The target is a leucine rich repeat variant from Desulfacinum: MEDKDPKTGKRDRAPLSVQIQQMTVPERIRLAMFGAKEARTLLMQDSNRVVQLAVLDNPKVTTSEVAAYANSRSVTEDVLRKIAANREWIKLYPIRLALVKNPKTPVGIAVKLVNTLLVQDLKLLSKSKAVSSVVVQAAKRKLSQKQA

The starting design is a 94-residue minibinder: GKKKKKTEEEEEEEEEEEEEDDEEDELYQIQMLKKMKAEAKQLLANAMKKLKNASGEGKKKALDNIKELKETAKELEEEIKKLHRALKRFFKNQ

Structure prediction before any mutation:
């Protein structure tokens, strides 16, 4: 508690990222589930997988945030699996596409989602070097089906 | 599930007494922490399956993950108990 907090009252502590480093796992989970966007952003990068999953249960999380998580190569496979299991999020094309393009997405999930993609994205995937060969082959098969 | 029913049994004892926003917020927090404990246990089960099929570096990673998940579940159980005791004290003051 230094001299820089008299005006803000609520800000009598270190930056949130430093505070998080001092929190226990349950405290970080609670912050992930109930905290604001800055907390959710930081805690999706937390080393503890349960903390990361807790972010997805925060009712304030937006579909833009979920799409960003689905595109992220730093989130865990468990996060991607939980995103893919959410009925409302999986209805959104940007999220399905992000999951398929993410090499950390479990291959079985990615292959199933390939079947829901538009031709333009299937063409890009069929030529992609950024995803697994299994996903590339699934995209080629789906393209062949649509051209038949 | 029966695991989810533990939450309702605790709520049965205290939930029906409160109608204030603060009590609902704390009950909601307990429920959500119990959900995260259940997720940690599911991840633990998955990690144990991976251990059975793992070798070399993959086995070490699975063992480390199992240790972390066991510790996380234990810490969540302790935190839930703390919040539950705090909630009981609040209701006694009503």
């Amino acid at each position: 508690m230094e001299d820089k907090d008299p005006k803000t009252g609520k800000r009598d502590r270190a930056p949130l990222s430093v505070q998080i480093q001092q929190m226990t796992v349950p405290e970080r989970i609670r912050l992930a589930m109930f905290g604001a966007k800055e907390a959710r952003t930081l805690l999706m990068q937390d080393s503890n997988r349960v903390v990361q999953l807790a972010v997805l249960d925060n009712p304030k999380v937006t579909t833009s945030e979920v799409a960003a998580y689905a595109n992220s190569r730093s989130v865990t496979e468990d996060v991607l699996r939980k995103i893919a299991a959410n009925r409302e999020w999986i209805k959104l094309y940007p999220i399905r596409l992000a999951l398929v393009k993410n090499p950390k997405t479990p291959v079985g999930i990615a292959v199933k989602l390939v079947n829901t993609l538009l031709v333009q994205d299937l063409k890009l995937l069929s030529k992609s070097k950024a995803v697994s060969s299994v996903v590339v082959q699934a995209a080629k098969r789906k393209l062949s089906q649509k051209q038949a | 599930g029966k695991k989810k029913k533990k939450t309702e049994e605790e709520e049965e004892e205290e939930e029906e007494e409160e109608e204030e926003d603060d009590e609902e917020d704390e009950l909601y927090q307990i429920q959500m922490l119990k959900k995260m404990k259940a997720e940690a246990k599911q991840l633990l089960a998955n990690a144990m399956k991976k251990l059975k099929n793992a070798s070399g570096e993959g086995k070490k990673k699975a063992l480390d993950n199992i240790k972390e998940l066991k510790e996380t579940a234990k810490e969540l159980e302790e935190e839930i108990k703390k919040l539950h005791r705090a909630l009981k004290r609040f209701f006694k003051n009503q």

The site is mostly helical. The target offers a nonpolar patch of Val25, Pro26, Ile29, Met33, Phe34, Val50, Leu53 and Ala54, bordered by polar residues including Arg30, Asn48, Arg49, Asp57, Asp78 and Lys82. The binder meets it with its second and third helices.

Every structure and binding effect here is computed, not measured. Each mutant is made from the working design, the best so far, and compared with it.

## Positions 33 and 69

Binder Leu33, in the second helix, grazes target Ile29 and Arg30, while Leu69, in the third, grazes target Val50. Does p.Leu33Glu/p.Leu69Val improve complementarity?

No, predicted binding worsens sharply. Glu33 only brushes target Met33, and Val69 has no steady contact. A charge beside the nonpolar patch may be costly, though either swap could be responsible.

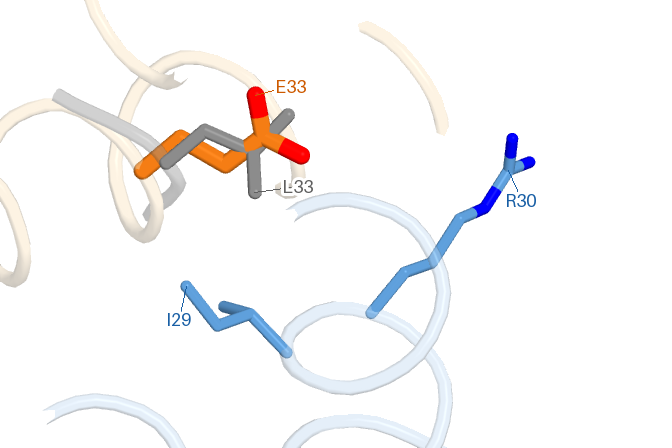
The p.Leu33Glu swap near target Ile29 and Arg30, with the old side chain gray, the new one orange and target residues blue. The close-ups each come from a single predicted structure, whose polar contacts are dashed; a bond that most other predictions lack is treated as absent in the text.

## Positions 35 and 36

In the second helix, binder Lys35 forms a salt bridge with target Asp57, and Met36 lies against target Ile29, Met33, Val50, Leu53 and Ala54. Would I regret ordering p.Lys35Gln/p.Met36Glu?

Probably, since modelled binding gets much worse. Gln35 loses the bridge, while Glu36 gives up target Val50 and Leu53 and sits near the like-charged Asp57. Burying a carboxylate among nonpolar groups is a likely penalty, but the swaps are not tested separately.

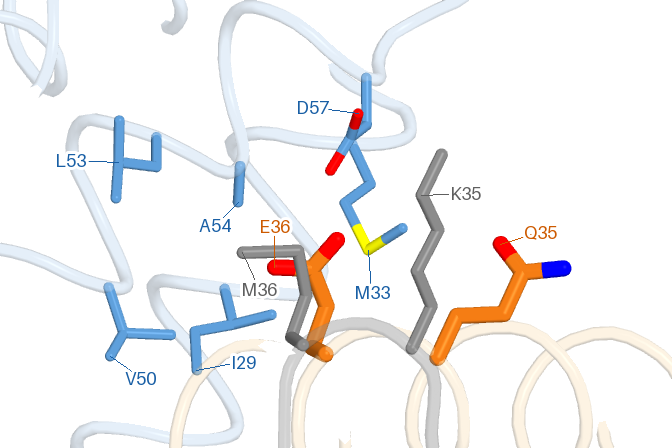
The p.Lys35Gln/p.Met36Glu swaps with target Ile29, Met33, Val50, Leu53, Ala54 and Asp57.

## Position 17

Binder Glu17, in the first helix, has no steady target contact. Is a colleague right that p.Glu17Met binds more poorly?

No, predicted binding is comparable. Methionine also stays clear of the target, so its nonpolar side chain has nothing there to cover.

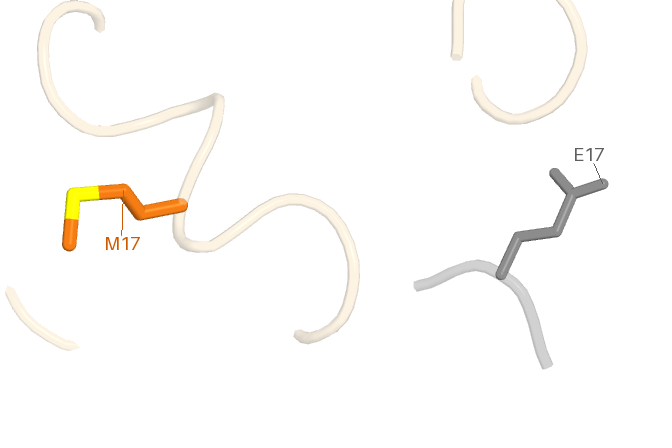
The p.Glu17Met swap, with the old binder laid onto the new pose and no target residue close enough to draw.

## Position 5

Binder Lys5 sits in the opening loop, without a lasting target contact. Would p.Lys5Leu help or hurt?

Neither, really, according to the prediction. Leucine finds no partner either, which probably explains why losing the charge matters little.

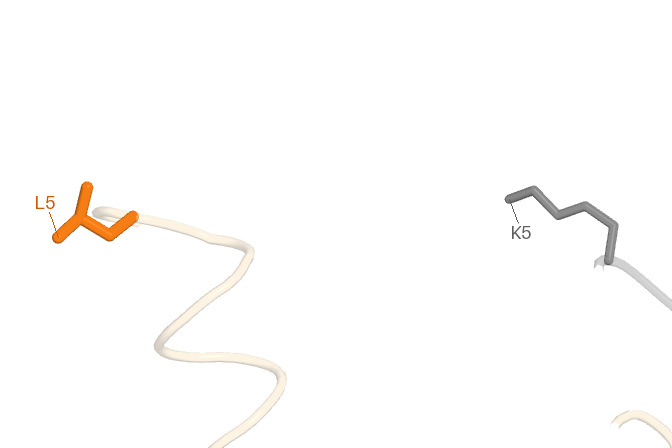
The p.Lys5Leu swap, with the old binder overlaid on the new pose and no target residue nearby.

## Position 39

Binder Glu39, in the second helix, forms a salt bridge with target Lys82 but lies close to the negative Asp57. Is p.Glu39Phe a stronger binder?

No, it is predicted to be far weaker. The ring rests against target Met33, Val50, Leu53, Ala54 and Asp57, abandoning Lys82. Binder Met36 loses target Val50 and Leu53, and binder Lys35 loses its bridge. Phenylalanine seems to compete for a surface that methionine already covers.

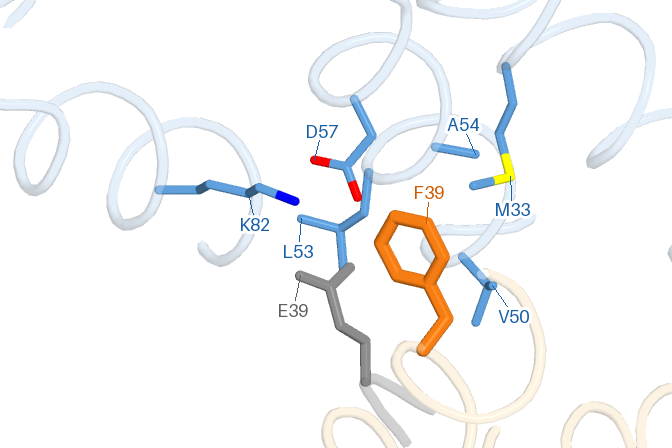
The p.Glu39Phe swap with target Met33, Val50, Leu53, Ala54, Asp57 and Lys82.

## Positions 43 and 79

Binder Leu43, in the second helix, touches target Leu53 and Asp78. Binder Glu79, in the third, rests on target Pro26 and forms a salt bridge with Arg30. Is p.Leu43Ala/p.Glu79Met enhancing, neutral or detrimental?

It is detrimental to predicted affinity. Ala43 only skims target Asp78, and Met79 keeps target Pro26 but loses the bridge. Either loss may outweigh the contacts gained elsewhere.

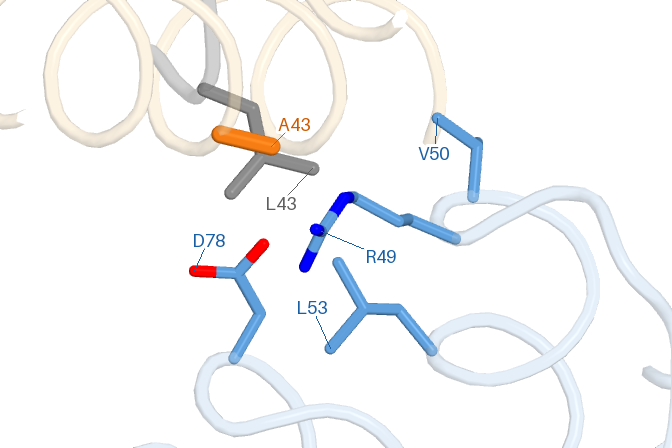
The p.Leu43Ala swap with target Arg49, Val50, Leu53 and Asp78.

## Position 68

Binder Glu68, in the third helix, brushes the target's loop residues Ser47 and Asn48. Does p.Glu68Trp improve the fit?

No, computed binding worsens. Tryptophan finds no steady contact, and binder Leu43 leaves target Leu53, although binder Asn65 gains a hydrogen bond to target Arg49. A bulky ring may suit this polar edge poorly.

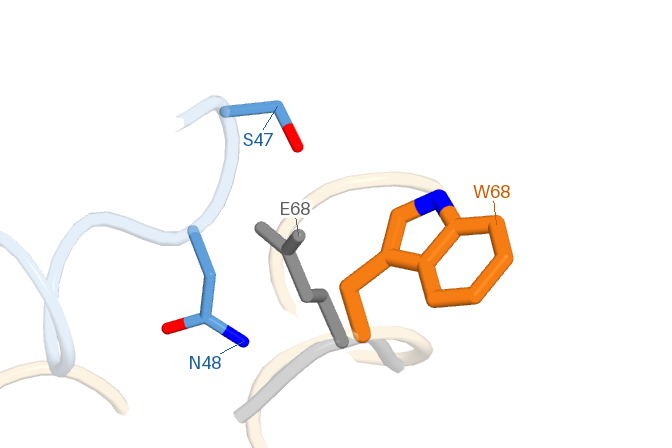
The p.Glu68Trp swap with target Ser47 and Asn48.

## Positions 75 and 76

In the third helix, binder Glu75 lies against target Val25 and Pro26, and Leu76 against target Pro26 and Ile29. Is p.Glu75Phe/p.Leu76Tyr an order I would regret?

Probably, as predicted binding falls steeply. The complex cannot be modelled reliably, so the new contacts are unknown. Adjacent aromatic rings may be too large here.

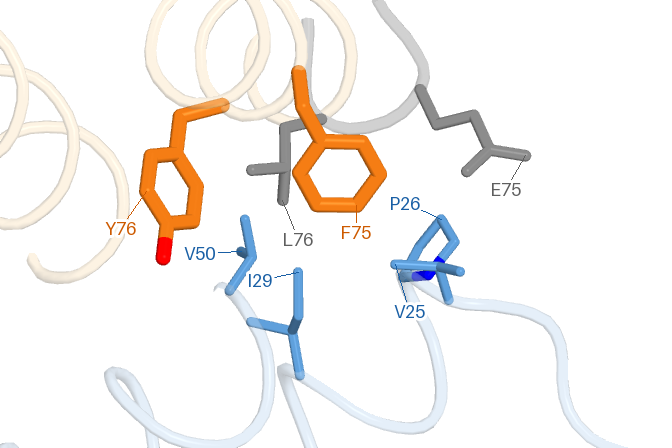
The p.Glu75Phe/p.Leu76Tyr swaps with target Val25, Pro26, Ile29 and Val50.

## Position 39 again

Binder Glu39 still pairs with target Lys82, close to Asp57. Does p.Glu39Gln bind more poorly, as a colleague suspects?

No, modelled binding is about the same. Glutamine hydrogen-bonds to target Lys82 and removes the repulsion from Asp57, perhaps offsetting the lost salt bridge. Alongside the phenylalanine mutant, this suggests that size and polarity matter more here than charge.

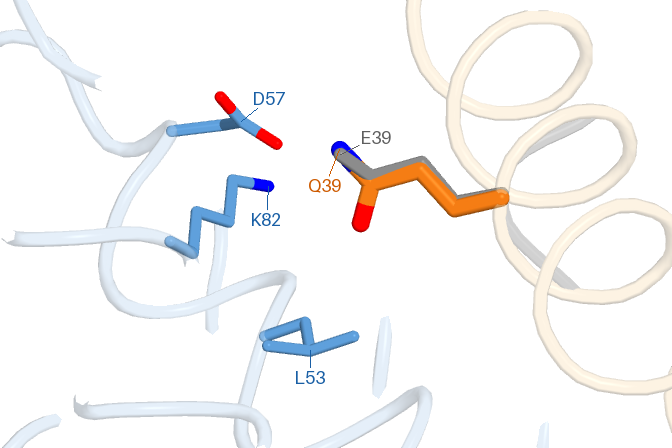
The p.Glu39Gln swap with target Leu53, Asp57 and Lys82.

## Positions 35 and 72

Binder Lys35 pairs with target Asp57. Binder Thr72, in the third helix, hydrogen-bonds to target Asn48 and touches Val50. Would p.Lys35Arg/p.Thr72Met help or hurt the interaction?

It hurts badly in the prediction, and no trustworthy pose emerges. Arginine keeps the charge, whereas methionine adds length and removes a hydroxyl. That makes position 72 the likelier culprit, though this remains an inference.

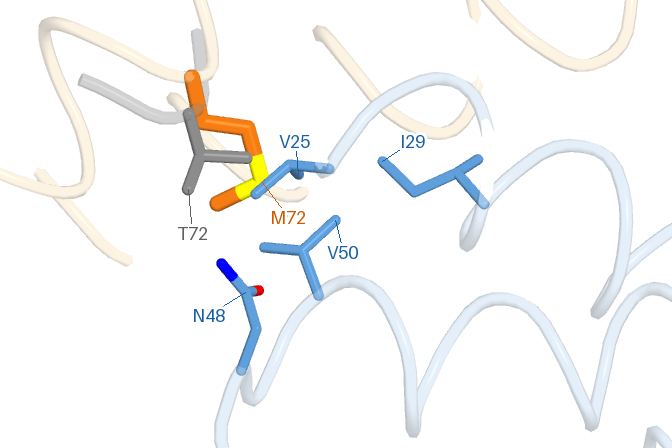
The p.Thr72Met swap with target Val25, Ile29, Asn48 and Val50.

## Position 65

Binder Asn65, in the third helix, only just reaches target Arg49. Does p.Asn65Lys make a stronger binder?

Yes, it is predicted to be stronger, and it becomes the working design. Lysine forms a salt bridge with target Asp78 and lies along Arg49 despite their like charges. Binder Glu68 now forms a salt bridge with target Arg49 and a hydrogen bond to its backbone, and binder Leu69 also rests against that arginine. This network probably outweighs binder Leu43 losing target Leu53.

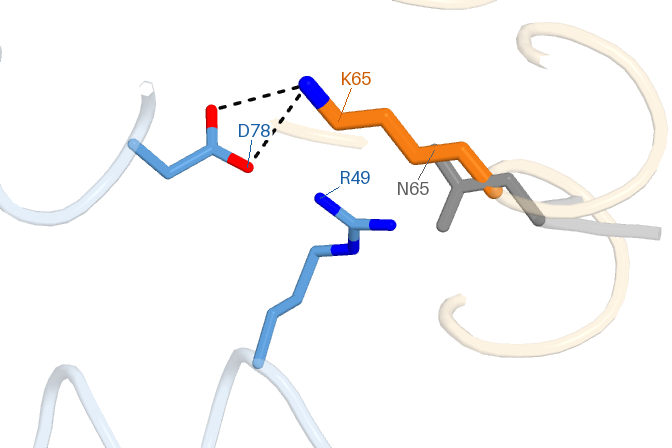
The p.Asn65Lys swap with target Arg49 and Asp78.

## Position 22

Binder Asp22, in the loop before the second helix, has no steady target contact. How would you classify p.Asp22Pro: enhancing, neutral or detrimental?

It is neutral for predicted affinity. Proline also stays off the target, and the loop apparently tolerates its stiffer backbone.

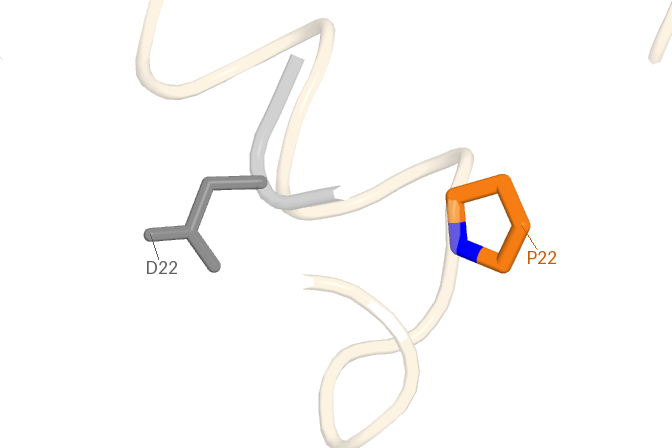
The p.Asp22Pro swap, with the old binder laid onto the new pose and no target residue in range.

## Position 15

Binder Glu15, in the first helix, makes no lasting contact with the target. Does p.Glu15Met improve complementarity?

No, computed binding is essentially unchanged. Like Met17 earlier, Met15 finds no target surface to cover.

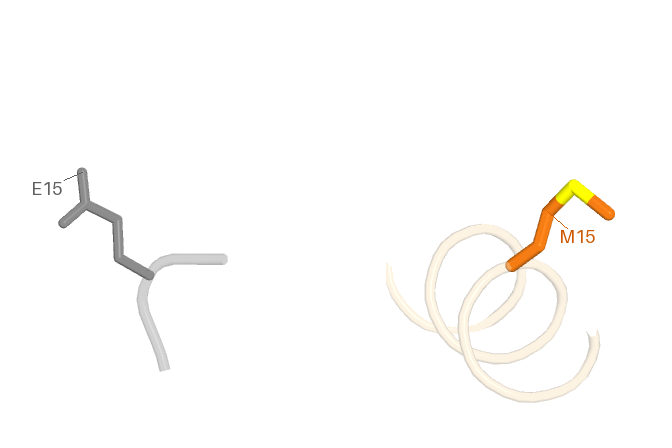
The p.Glu15Met swap, with the old binder overlaid on the new pose and no target residue near enough to show.

## Positions 11 and 23

Binder Glu11, in the first helix, lacks a target partner, while Glu23, in the second, grazes target Phe34. Would I regret ordering p.Glu11Asp/p.Glu23Asn?

Not really, since predicted binding holds about level. Neither new residue steadily touches the target, so the brush with its Phe34 seems dispensable.

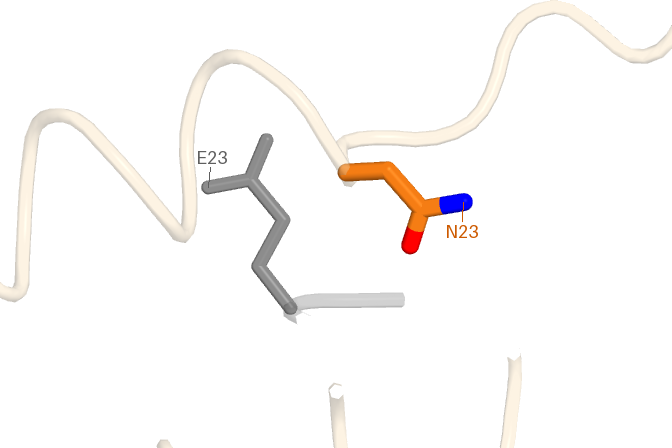
The p.Glu23Asn swap, with the old binder laid onto the new pose and no target residue close by.

## Positions 40 and 79

Binder Ala40, in the second helix, skims target Val50, and binder Glu79 touches target Pro26 and pairs with Arg30. Is my colleague right that p.Ala40Val/p.Glu79Phe binds more poorly?

No, it is predicted to bind more strongly and becomes the working design. Val40 settles against target Val50, while Phe79 spreads over target Pro26, Glu27 and Arg30. Added packing plausibly repays the lost salt bridges at binder positions 35 and 79, and binder Met36 leaving target Ile29. Neither swap can be credited alone.

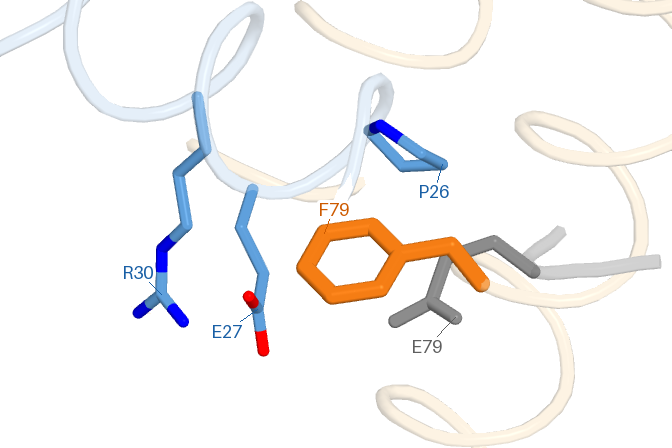
The p.Glu79Phe swap with target Pro26, Glu27 and Arg30.

## Position 33

Binder Leu33 now lightly touches target Ile29, Arg30 and Met33. Would p.Leu33Ser help or hurt?

It hurts modelled binding greatly. Serine has no steady target contact, and binder Phe79 loses target Glu27. These small changes hardly explain the drop. Since the mutant with Glu33 also fares badly, leucine may shield the nonpolar patch or support the binder's own fold.

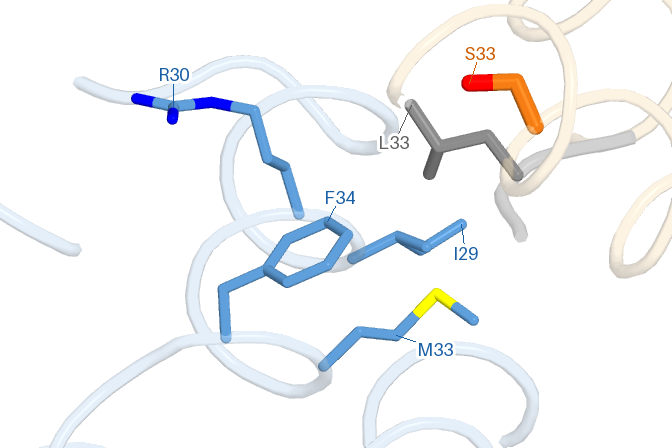
The p.Leu33Ser swap with target Ile29, Arg30, Met33 and Phe34.

## Positions 72 and 76

Binder Thr72 hydrogen-bonds to target Asn48 and touches Val50, while binder Leu76 rests on target Ile29. Is p.Thr72Ala/p.Leu76Val a stronger binder?

No, it is expected to be much weaker. Ala72 keeps target Val50 but cannot make the hydrogen bond, and Val76 scarcely reaches target Ile29. Shortening both side chains probably loosens the third helix's grip.

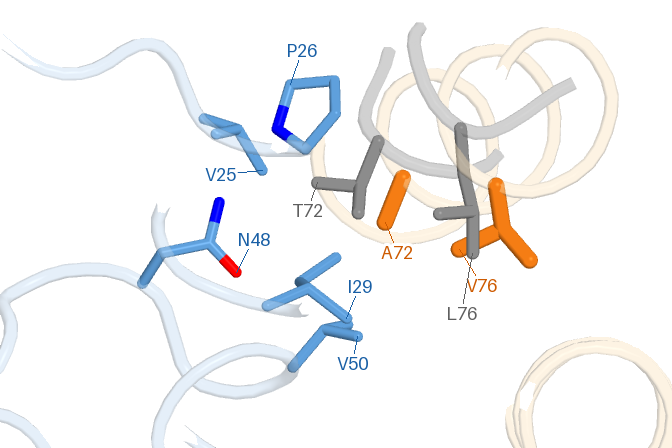
The p.Thr72Ala/p.Leu76Val swaps with target Val25, Pro26, Ile29, Asn48 and Val50.

## What this target wants

The best design carries p.Ala40Val/p.Asn65Lys/p.Glu79Phe. Its interface is confidently modelled, and its predicted binding is far better than the starting design's.

Its sequence is: GKKKKKTEEEEEEEEEEEEEDDEEDELYQIQMLKKMKAEVKQLLANAMKKLKNASGEGKKKALDKIKELKETAKELEEFIKKLHRALKRFFKNQ

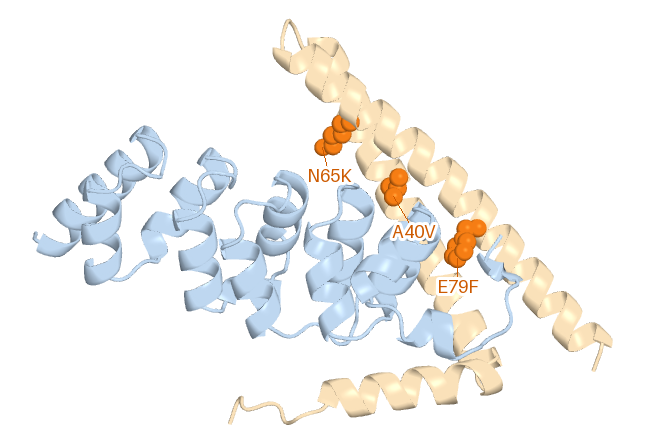
The final complex, with the target pale blue, the binder pale orange and side chains that differ from the start as orange spheres.

The predictions favor a closely fitted nonpolar center. Binder Tyr28 and Met32 cover target Phe34, binder Met36 and Val40 meet target Val50, binder Leu76 rests on target Ile29, and binder Phe79 covers target Pro26 and Arg30. Leucine is favored at binder position 33 despite its light contacts.

At the rim, they favor matched polar groups: binder Lys65 for target Asp78, binder Glu68 for target Arg49, binder Thr72 for target Asn48, and glutamate or glutamine at binder position 39 for target Lys82.

They disfavor large rings at binder positions 39 and 68, and serine at 33. Paired swaps also caution against charge at 36, shrinking 43, and resizing 72 or 76. The swaps tried in the binder's first helix and loops leave predicted binding about the same.